Interviewer: The target is transcription elongation factor GreA from Candidatus Berkelbacteria.

Its sequence is: MMEEIILTDSGREKLEAELVKLKNEDLKEVAEQIKSARELGDLSENADYHQAREKQAFIAGKIAEIEYKLSHGRMADKKGGGGVVAIGSHVILKSTDGEEEYDIVGATEADPLAGKISVSSPIAKAIMGHKSGDKVEVETPAGEQKFKIKKIT

The starting minibinder is: MRAALERLARAKSLEEAKRELLKIFLLLYDLPEEEVEELAEEFAEMLAVGDEEAEREFERLISRYEDPEMKRILREMFEIIKAAKEIRRELRAQ

Modelled complex:
């Protein structure tokens, strides 16, 4: 049975960007490879031609897969402040060192300096499913790090 | 992240820098403790030297790894070092 496909805003953007590249660059490149291979003669024995046709089929399959995900994917549930921490949430965490703001994103979208932390990171795992006002501890060998979830949007 | 970067930038010793980096890396990356400790020490050394020497040390470090995902993590760690160096320059300009 079909599994439900769940997308974040960033995940959707990455799929859209990949789709554009496949359609506008990769597909055109392989079409030129096929054209060049045809100009070399007997196509039934031409390894370059067959390799290019295989690549073309792969690219077409990838395009179809991405289009399917974009058409049938469901956006991750986004809640304004007061909900629970989930993928796609923007959180403000308070610690003894001050406040930090993070967006919880998929692993491929992570950019810690921009405040985007992976859902698989220890800090994201520790706060996942918690609500505003909750106190969370992340136990590390360097000591316990304590946070209060100040706001979720 | 800014507060953690400022503490890292203000570190007055290699040991203090290593401690701050360890806190940062253990929150962000699900890696074995021993590996994170070694990386924190190596990146603390890169923070202590000039930009060109840090780049050379980083190139040596990353060349020891083959896993593309690990290389991505190491590049993120180096970006953290570069950001801390920028904050350090900002603090000195004040």
């Amino acid at each position: 049975m079909m599994e439900e496909i769940i997308l974040t805003d960033s995940g959707r953007e990455k799929l859209e960007a990949e789709l554009v590249k496949l359609k506008n660059e990769d597909l055109k490149e392989v079409a030129e490879q096929i054209k060049s291979a045809r100009e070399l003669g007997d196509l039934s024995e031409n390894a370059d031609y067959h390799q290019a046709r295989e690549k073309q089929a792969f690219i077409a399959g990838k395009i179809a897969e991405i289009e399917y995900k974009l058409s049938h994917g469901r956006m991750a549930d986004k809640k304004g402040g007061g909900g629970v921490v989930a993928i796609g949430s923007h959180v403000i965490l308070k610690s003894t060192d001050g406040e930090e703001e993070y967006d919880i994103v998929g692993a491929t979208e992570a950019d810690p300096l921009a405040g985007k932390i992976s859902v698989s990171s220890p800090i994201a795992k520790a706060i996942m499913g918690h609500k505003s006002g909750d106190k969370v501890e992340v136990e590390t060998p360097a000591g316990e790090q304590k946070f209060k979830i100040k706001k979720i949007t | 992240m800014r507060a953690a970067l400022e503490r890292l930038a203000r570190a007055k010793s290699l040991e203090e820098a290593k401690r701050e980096l360890l806190k940062i890396f253990l929150l962000l990356y699900d890696l074995p403790e021993e590996e994170v400790e070694e990386l924190a020490e190596e990146f603390a050394e890169m923070l202590a030297v000039g930009d060109e020497e840090a780049e050379r040390e980083f190139e040596r470090l990353i060349s020891r790894y083959e896993d593309p995902e690990m290389k991505r993590i190491l590049r993120e760690m180096f970006e953290i070092i570069k950001a801390a160096k920028e904050i350090r320059r900002e603090l000195r300009a004040q």

All structures and binding outcomes here are computed, not measured.

What happens to binding in the binder's E33D, A83I variant?

Designer: E33, in helix 3, rests against target P141, and A83, in helix 5, against target L113. Predicted binding goes down, so the start remains the running best. Both new residues keep those partners, but binder L22 loses target A142. The shorter acid or the bulkier isoleucine may disturb the fit.

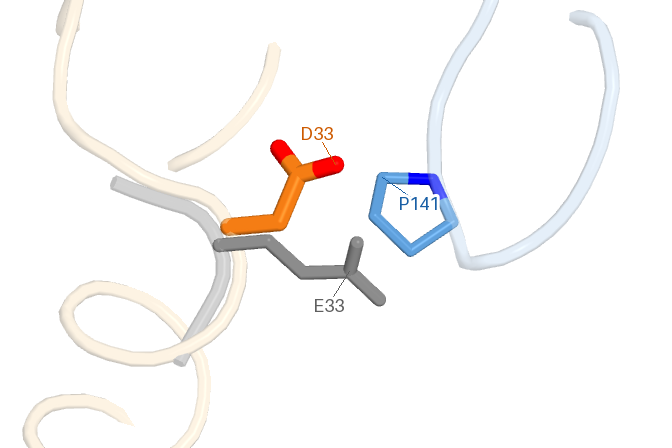
E33D beside target P141, with the old side chain gray, the new one orange and target residues blue. In every panel, a dashed line is a polar contact in that particular model; the text follows the consensus of the predictions, so the two can differ.

Interviewer: Does the R72Q, I80L design gain or lose affinity?

Designer: In helix 5, R72 grazes target A107 and I80 meets target L113. Predicted affinity is conserved, and neither substitution is kept. Q72 has no stable contact, while L80 adds target P112. Binder L5 and L22 lose target L113 and A142 respectively, perhaps offsetting that addition.

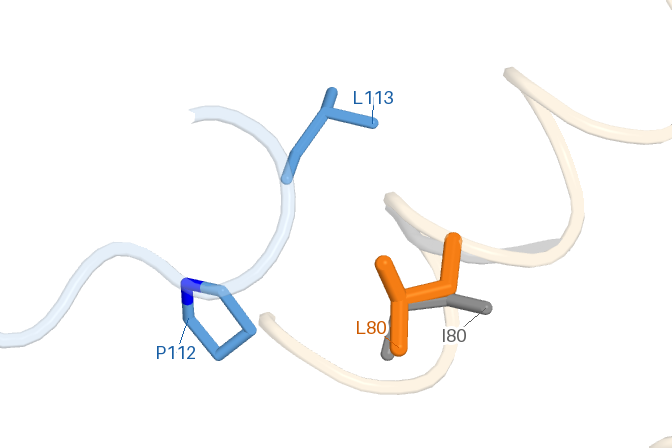
I80L near target P112 and L113, with the old binder laid onto the new pose.

Interviewer: Which direction does affinity move with A3L and L26F?

Designer: A3, in helix 1, brushes target D97 and E100, while L26, in helix 2, lies against target T140 and P141. Predicted affinity moves upward, making this the running best. L3 packs against target D97, G98 and E100, with a backbone hydrogen bond to E100, and F26 extends to target E139. Both larger side chains plausibly cover more surface, though their effects cannot be separated.

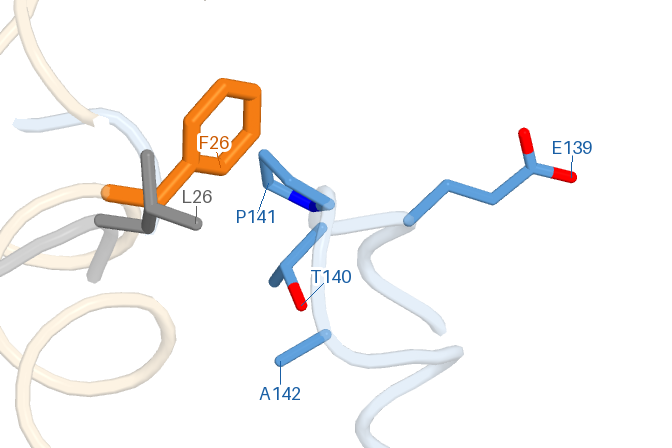
L26F beside target E139, T140, P141 and A142.

Interviewer: Were the binder to carry L27Y and E76F, how would it fare?

Designer: L27, in helix 2, sits among target I123, V138 and F147, and its backbone hydrogen-bonds to that of I123. E76, in helix 5, skims target A110 and P112. The design is predicted to fare far worse. No reliable pose emerges, so its contacts are unknown. Tyrosine may be too large and polar for leucine's hydrophobic site, but E76F could also contribute.

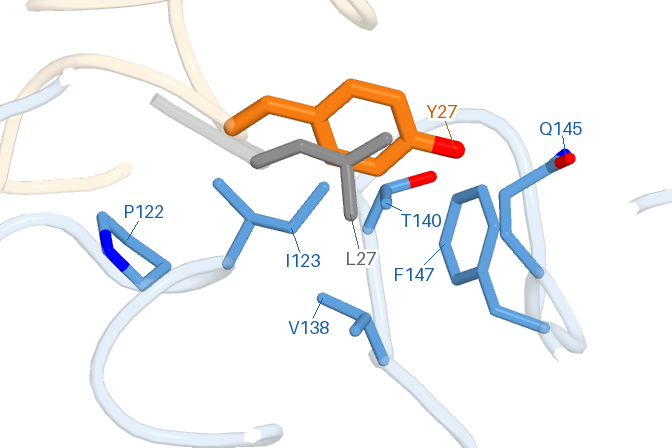
L27Y among target I123, V138, F147 and their neighbours.

Interviewer: Is binding lower or higher after E37R and E79A?

Designer: E37, in helix 3, leans on target P141, and E79, in helix 5, just reaches target L113. Predicted binding is higher, and both substitutions carry forward. R37 and A79 touch those partners only faintly, so contacts do not explain the gain. Shedding negative charge may suit the target's acidic surroundings.

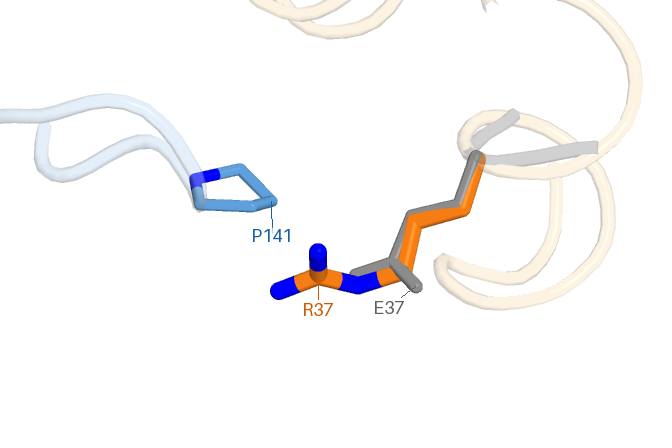
E37R near target P141, with the old binder laid onto the new pose.

Interviewer: What happens to binding with F25I and F26K?

Designer: In helix 2, F25 has no lasting target contact, while F26 covers target T140 and P141. Predicted binding goes up, giving a new running best. K26 keeps both partners, binder V36 and R37 settle onto target P141, and binder L27 picks up target F147. The pair may let helices 2 and 3 seat more closely.

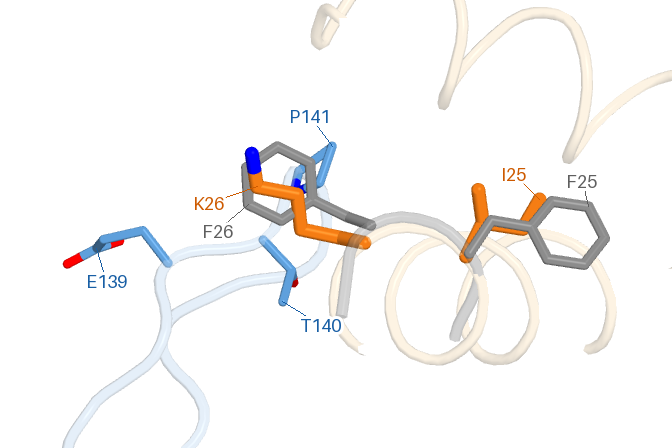
F26K and F25I with target E139, T140 and P141.

Interviewer: Does the A4K, Y29T design gain or lose affinity against that running best?

Designer: A4, in helix 1, hydrogen-bonds through its backbone to target E100. Y29, in the loop after helix 2, grazes target P112 and P122. The design is predicted to lose affinity. K4 keeps the bond and adds a salt bridge to E100, while T29 brushes only P122. Losing the aromatic ring may cost more than the bridge supplies.

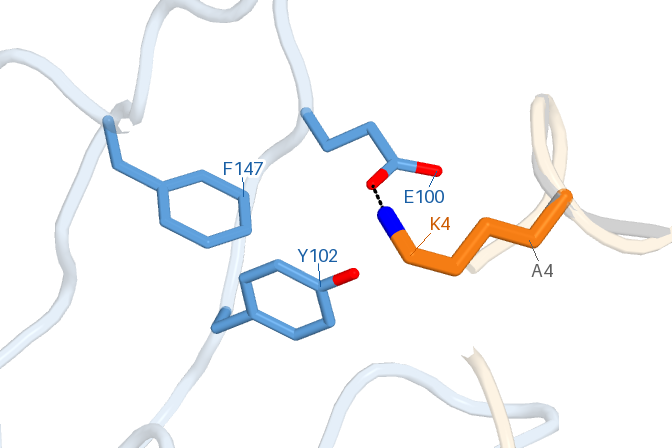
A4K near target E100, Y102 and F147, with the old binder laid onto the new pose.

Interviewer: Which way does affinity move with K23Q and E76H?

Designer: K23, in helix 2, lies along target A142 and Q145, and E76 now rests on target P112. Predicted affinity moves sharply downward. Q23 loses Q145, and binder V36 leaves target P141, although H76 keeps P112 and hydrogen-bonds to target A110's backbone. Lysine's reach or charge may matter, but either substitution could be responsible.

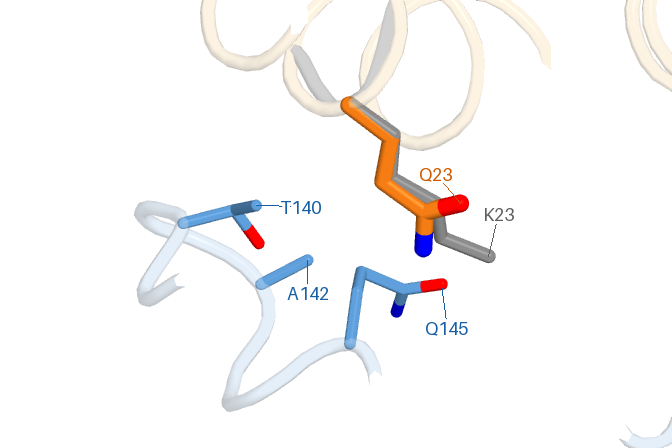
K23Q near target T140, A142 and Q145, with the old binder laid onto the new pose.

Interviewer: How would the binder fare with L28F and Y29T?

Designer: L28, ending helix 2, presses on target P112, while Y29 skims target P112 and P122. The prediction is far worse than for the running best. F28 switches to target Y102, I117 and I123, and T29 grazes only P122. Binder L27 loses its packing with I123, and binder E76 with P112, suggesting that the new ring displaces useful contacts.

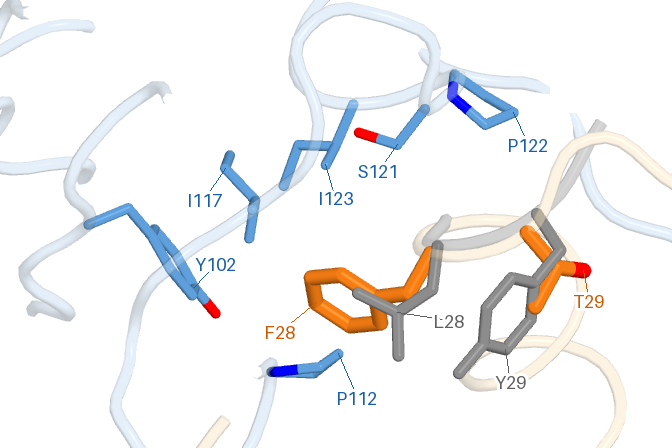
L28F and Y29T among target Y102, P112, I117, P122 and I123.

Interviewer: Is binding lower or higher after Y29T and E76N?

Designer: Y29 lightly touches target P112 and P122, and E76 sits against P112. Predicted binding is lower. N76 holds P112, T29 retains only faint contact with P122, and binder L5 loses target L113. The recurrence of Y29T in weaker designs suggests that tyrosine supports the loop's shape.

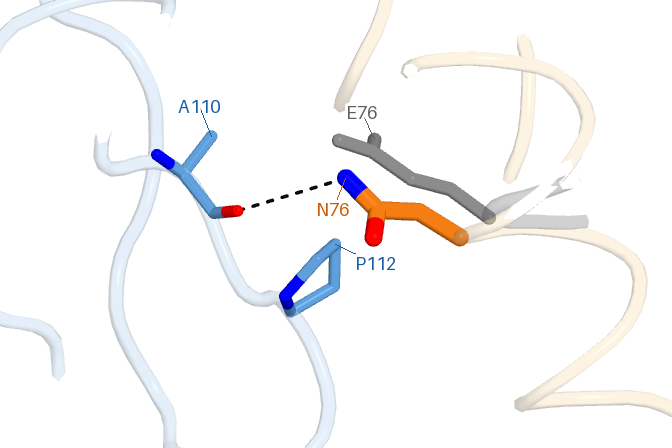
E76N beside target A110 and P112.

Interviewer: What happens to binding with A4K and K18R?

Designer: A4 has its backbone bond to target E100, while K18, in helix 2, has no regular target partner. Predicted binding stays put, as does the running best. K4 forms a salt bridge with E100 and a hydrogen bond with target Y102, and R18 remains unengaged. Lysine seems tolerated at position 4, which points toward Y29T in their earlier pairing.

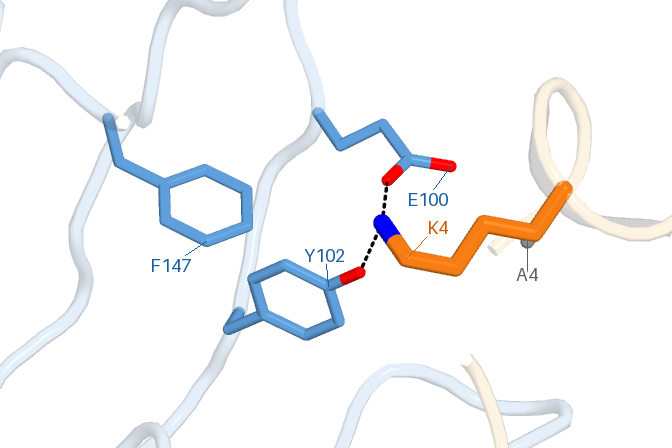
A4K beside target E100, Y102 and F147.

Interviewer: Does the Y29V, E76S design gain or lose affinity?

Designer: Y29 brushes target P112 and P122, and E76 meets P112 more fully. A large loss is predicted. V29 just reaches P122, S76 still contacts P112, and binder L5 loses target L113. These modest changes hardly explain the drop. Valine, branched near the backbone like threonine, may suit this loop poorly.

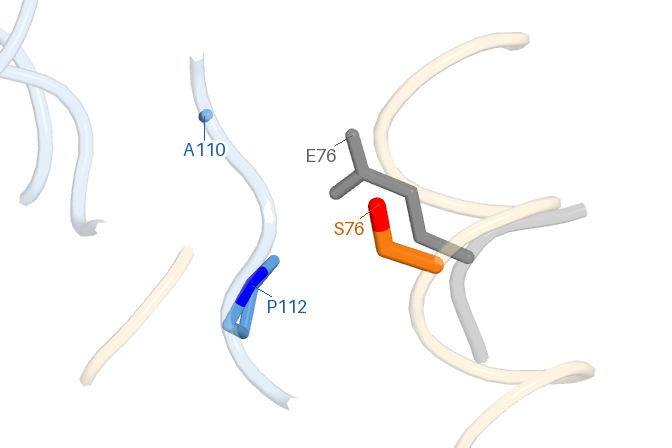
E76S beside target A110 and P112.

Interviewer: Which direction does affinity move with A4K and E76N?

Designer: A4's backbone bonds to target E100, and E76 lies on target P112. Predicted affinity holds level, and neither substitution is kept. K4 again pairs with target E100 and Y102, while N76 preserves the proline contact. Position 76 apparently need not be acidic, casting further suspicion on Y29T.

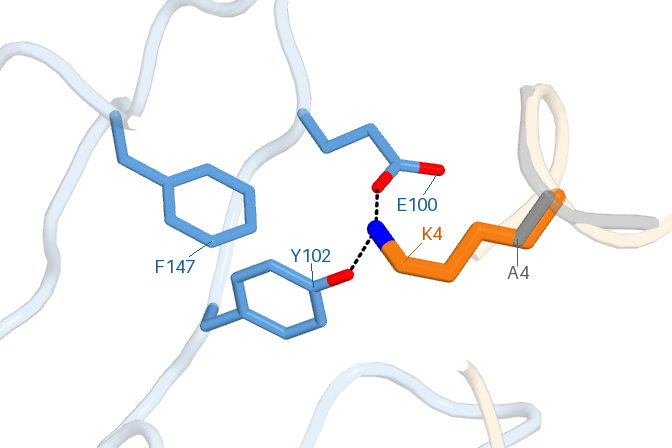
A4K near target E100, Y102 and F147, with the old binder laid onto the new pose.

Interviewer: Were the binder to carry L27Y and D30M, how would it fare?

Designer: L27 nestles among target I123, V138 and F147. Loop residue D30 touches target P122 and forms a salt bridge with target K125. The design is predicted to fare far worse. The pose shifts, and Y27 keeps its backbone bond to I123 but packs against target Q145 and F147. M30 contacts target P122 and P141 without the bridge. Poorer hydrophobic fit and the lost charge pair may both count.

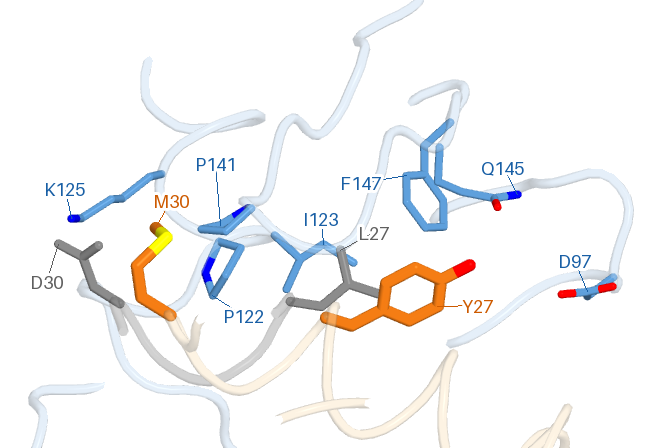
L27Y and D30M among target P122, I123, K125, P141, Q145 and F147.

Interviewer: Is binding lower or higher after M1L and Y29W?

Designer: M1, at the binder's tip, touches target P112 and makes a backbone hydrogen bond to target E100. Y29 skims target P112 and P122. Predicted binding is much lower. L1 adds target L113 and a backbone bond to target Y102, W29 keeps tyrosine's faint contacts, and binder E76 loses P112. Contacts give no clear explanation, though tryptophan may crowd the loop.

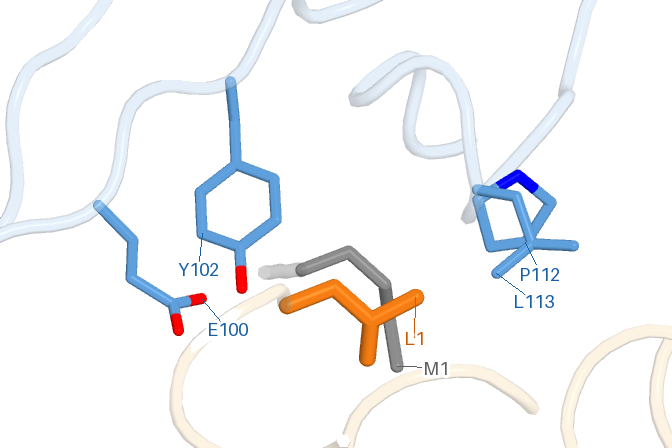
M1L beside target E100, Y102, P112 and L113.

Interviewer: What happens to binding with M1E and Y29V?

Designer: M1 again starts against target E100 and P112, with Y29 grazing target P112 and P122. Predicted binding falls steeply, and the pose is too uncertain to assign contacts. Glutamate could be repelled by E100, but Y29V has already accompanied a large loss without it.

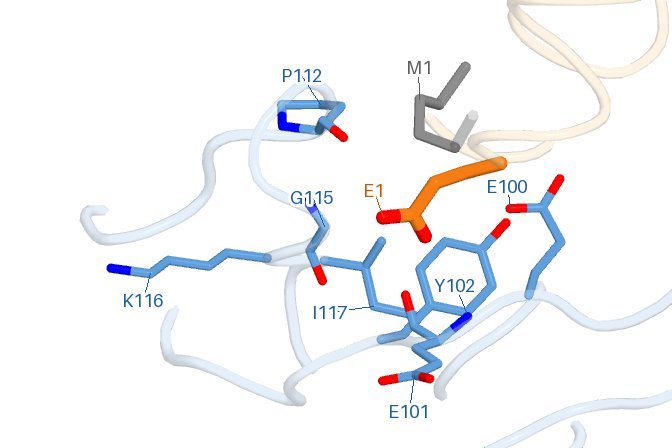
M1E near target E100, E101, Y102 and P112, with the variant laid onto the earlier design's pose.

Interviewer: Does the I80L, A83G design gain or lose affinity?

Designer: Both original helix 5 residues rest against target L113. Predicted affinity is conserved, so the running best stands. L80 adds target P112, G83 scarcely reaches L113, and binder L5 loses it. The gains and losses in packing may roughly cancel.

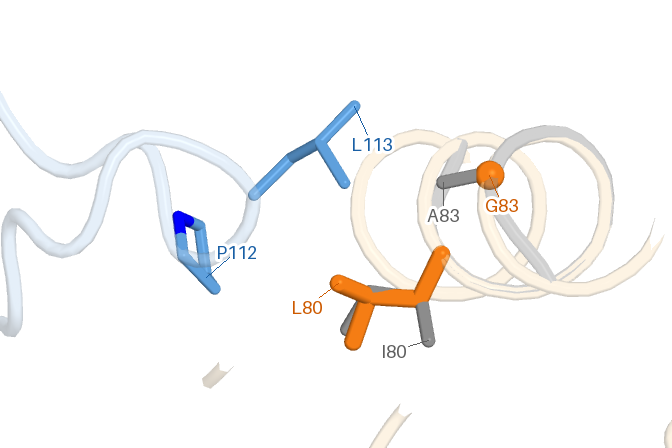
I80L and A83G near target P112 and L113, with the old binder laid onto the new pose.

Interviewer: Which way does affinity move with R7K and K26F?

Designer: R7, in helix 1, forms a salt bridge with target D97, and K26 lies across target T140 and P141. Predicted affinity stays put, and neither substitution is kept. K7 preserves the bridge and F26 adds target E139, while binder V36 and R37 lose P141. Position 26 seems to accept either residue, hinting that F25I mattered in the earlier gain, though no design isolates it.

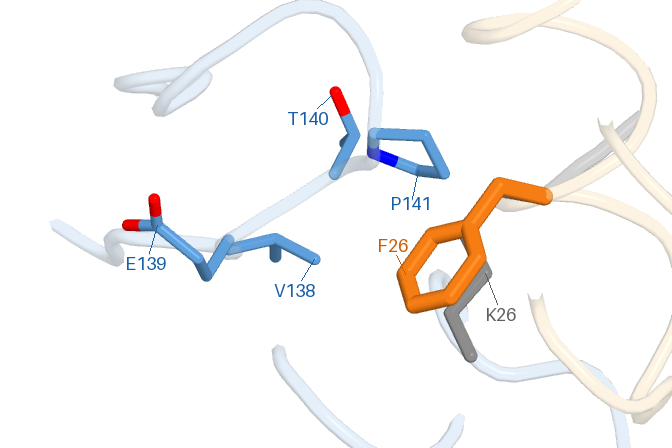
K26F near target V138, E139, T140 and P141, with the old binder laid onto the new pose.

Interviewer: Which design is best overall?

Designer: The one carrying A3L, F25I, L26K, E37R and E79A relative to the start. It is predicted to bind far better, with a confidently modelled interface.

Its sequence is: MRLALERLARAKSLEEAKRELLKIIKLLYDLPEEEVRELAEEFAEMLAVGDEEAEREFERLISRYEDPEMKRILREMFAIIKAAKEIRRELRAQ

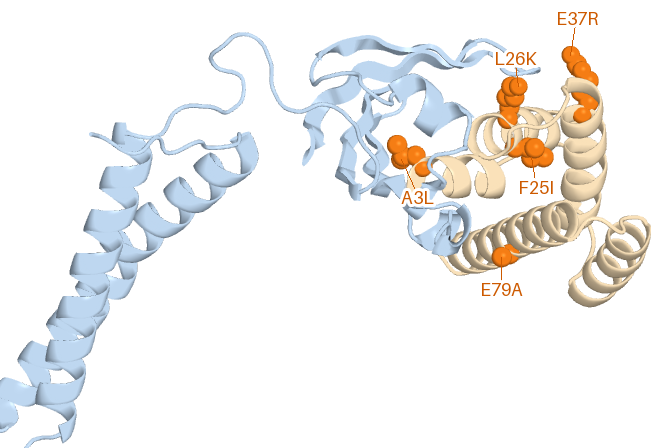
The final complex, with the target pale blue, the binder pale orange and side chains that differ from the start as orange spheres.

Interviewer: What does this target want from a binder?

Designer: With substitutions always paired, each preference is an inference. The predictions favor leucines at the centre: binder L27 against target I123, V138 and F147, and L28 against target P112. Beside them, they favor keeping Y29 despite its faint contacts, D30 paired with target K125, and the long K23 reaching target A142 and Q145.

On one flank, the binder's first residues offer backbone hydrogen bonds to target E100, L3 adds packing, and arginine or lysine at position 7 meets target D97. Binder L5, I80 and A83 give target L113 nonpolar cover with some latitude, and glutamate or asparagine at 76 suits target P112. On the other flank, lysine or phenylalanine at 26 covers target T140 and P141, with helix 3 alongside.

The predictions also favor I25 and a less acidic binder at 37 and 79. They argue against aromatic rings at 27 or 28 and against replacing Y29, even when the design gains contacts elsewhere.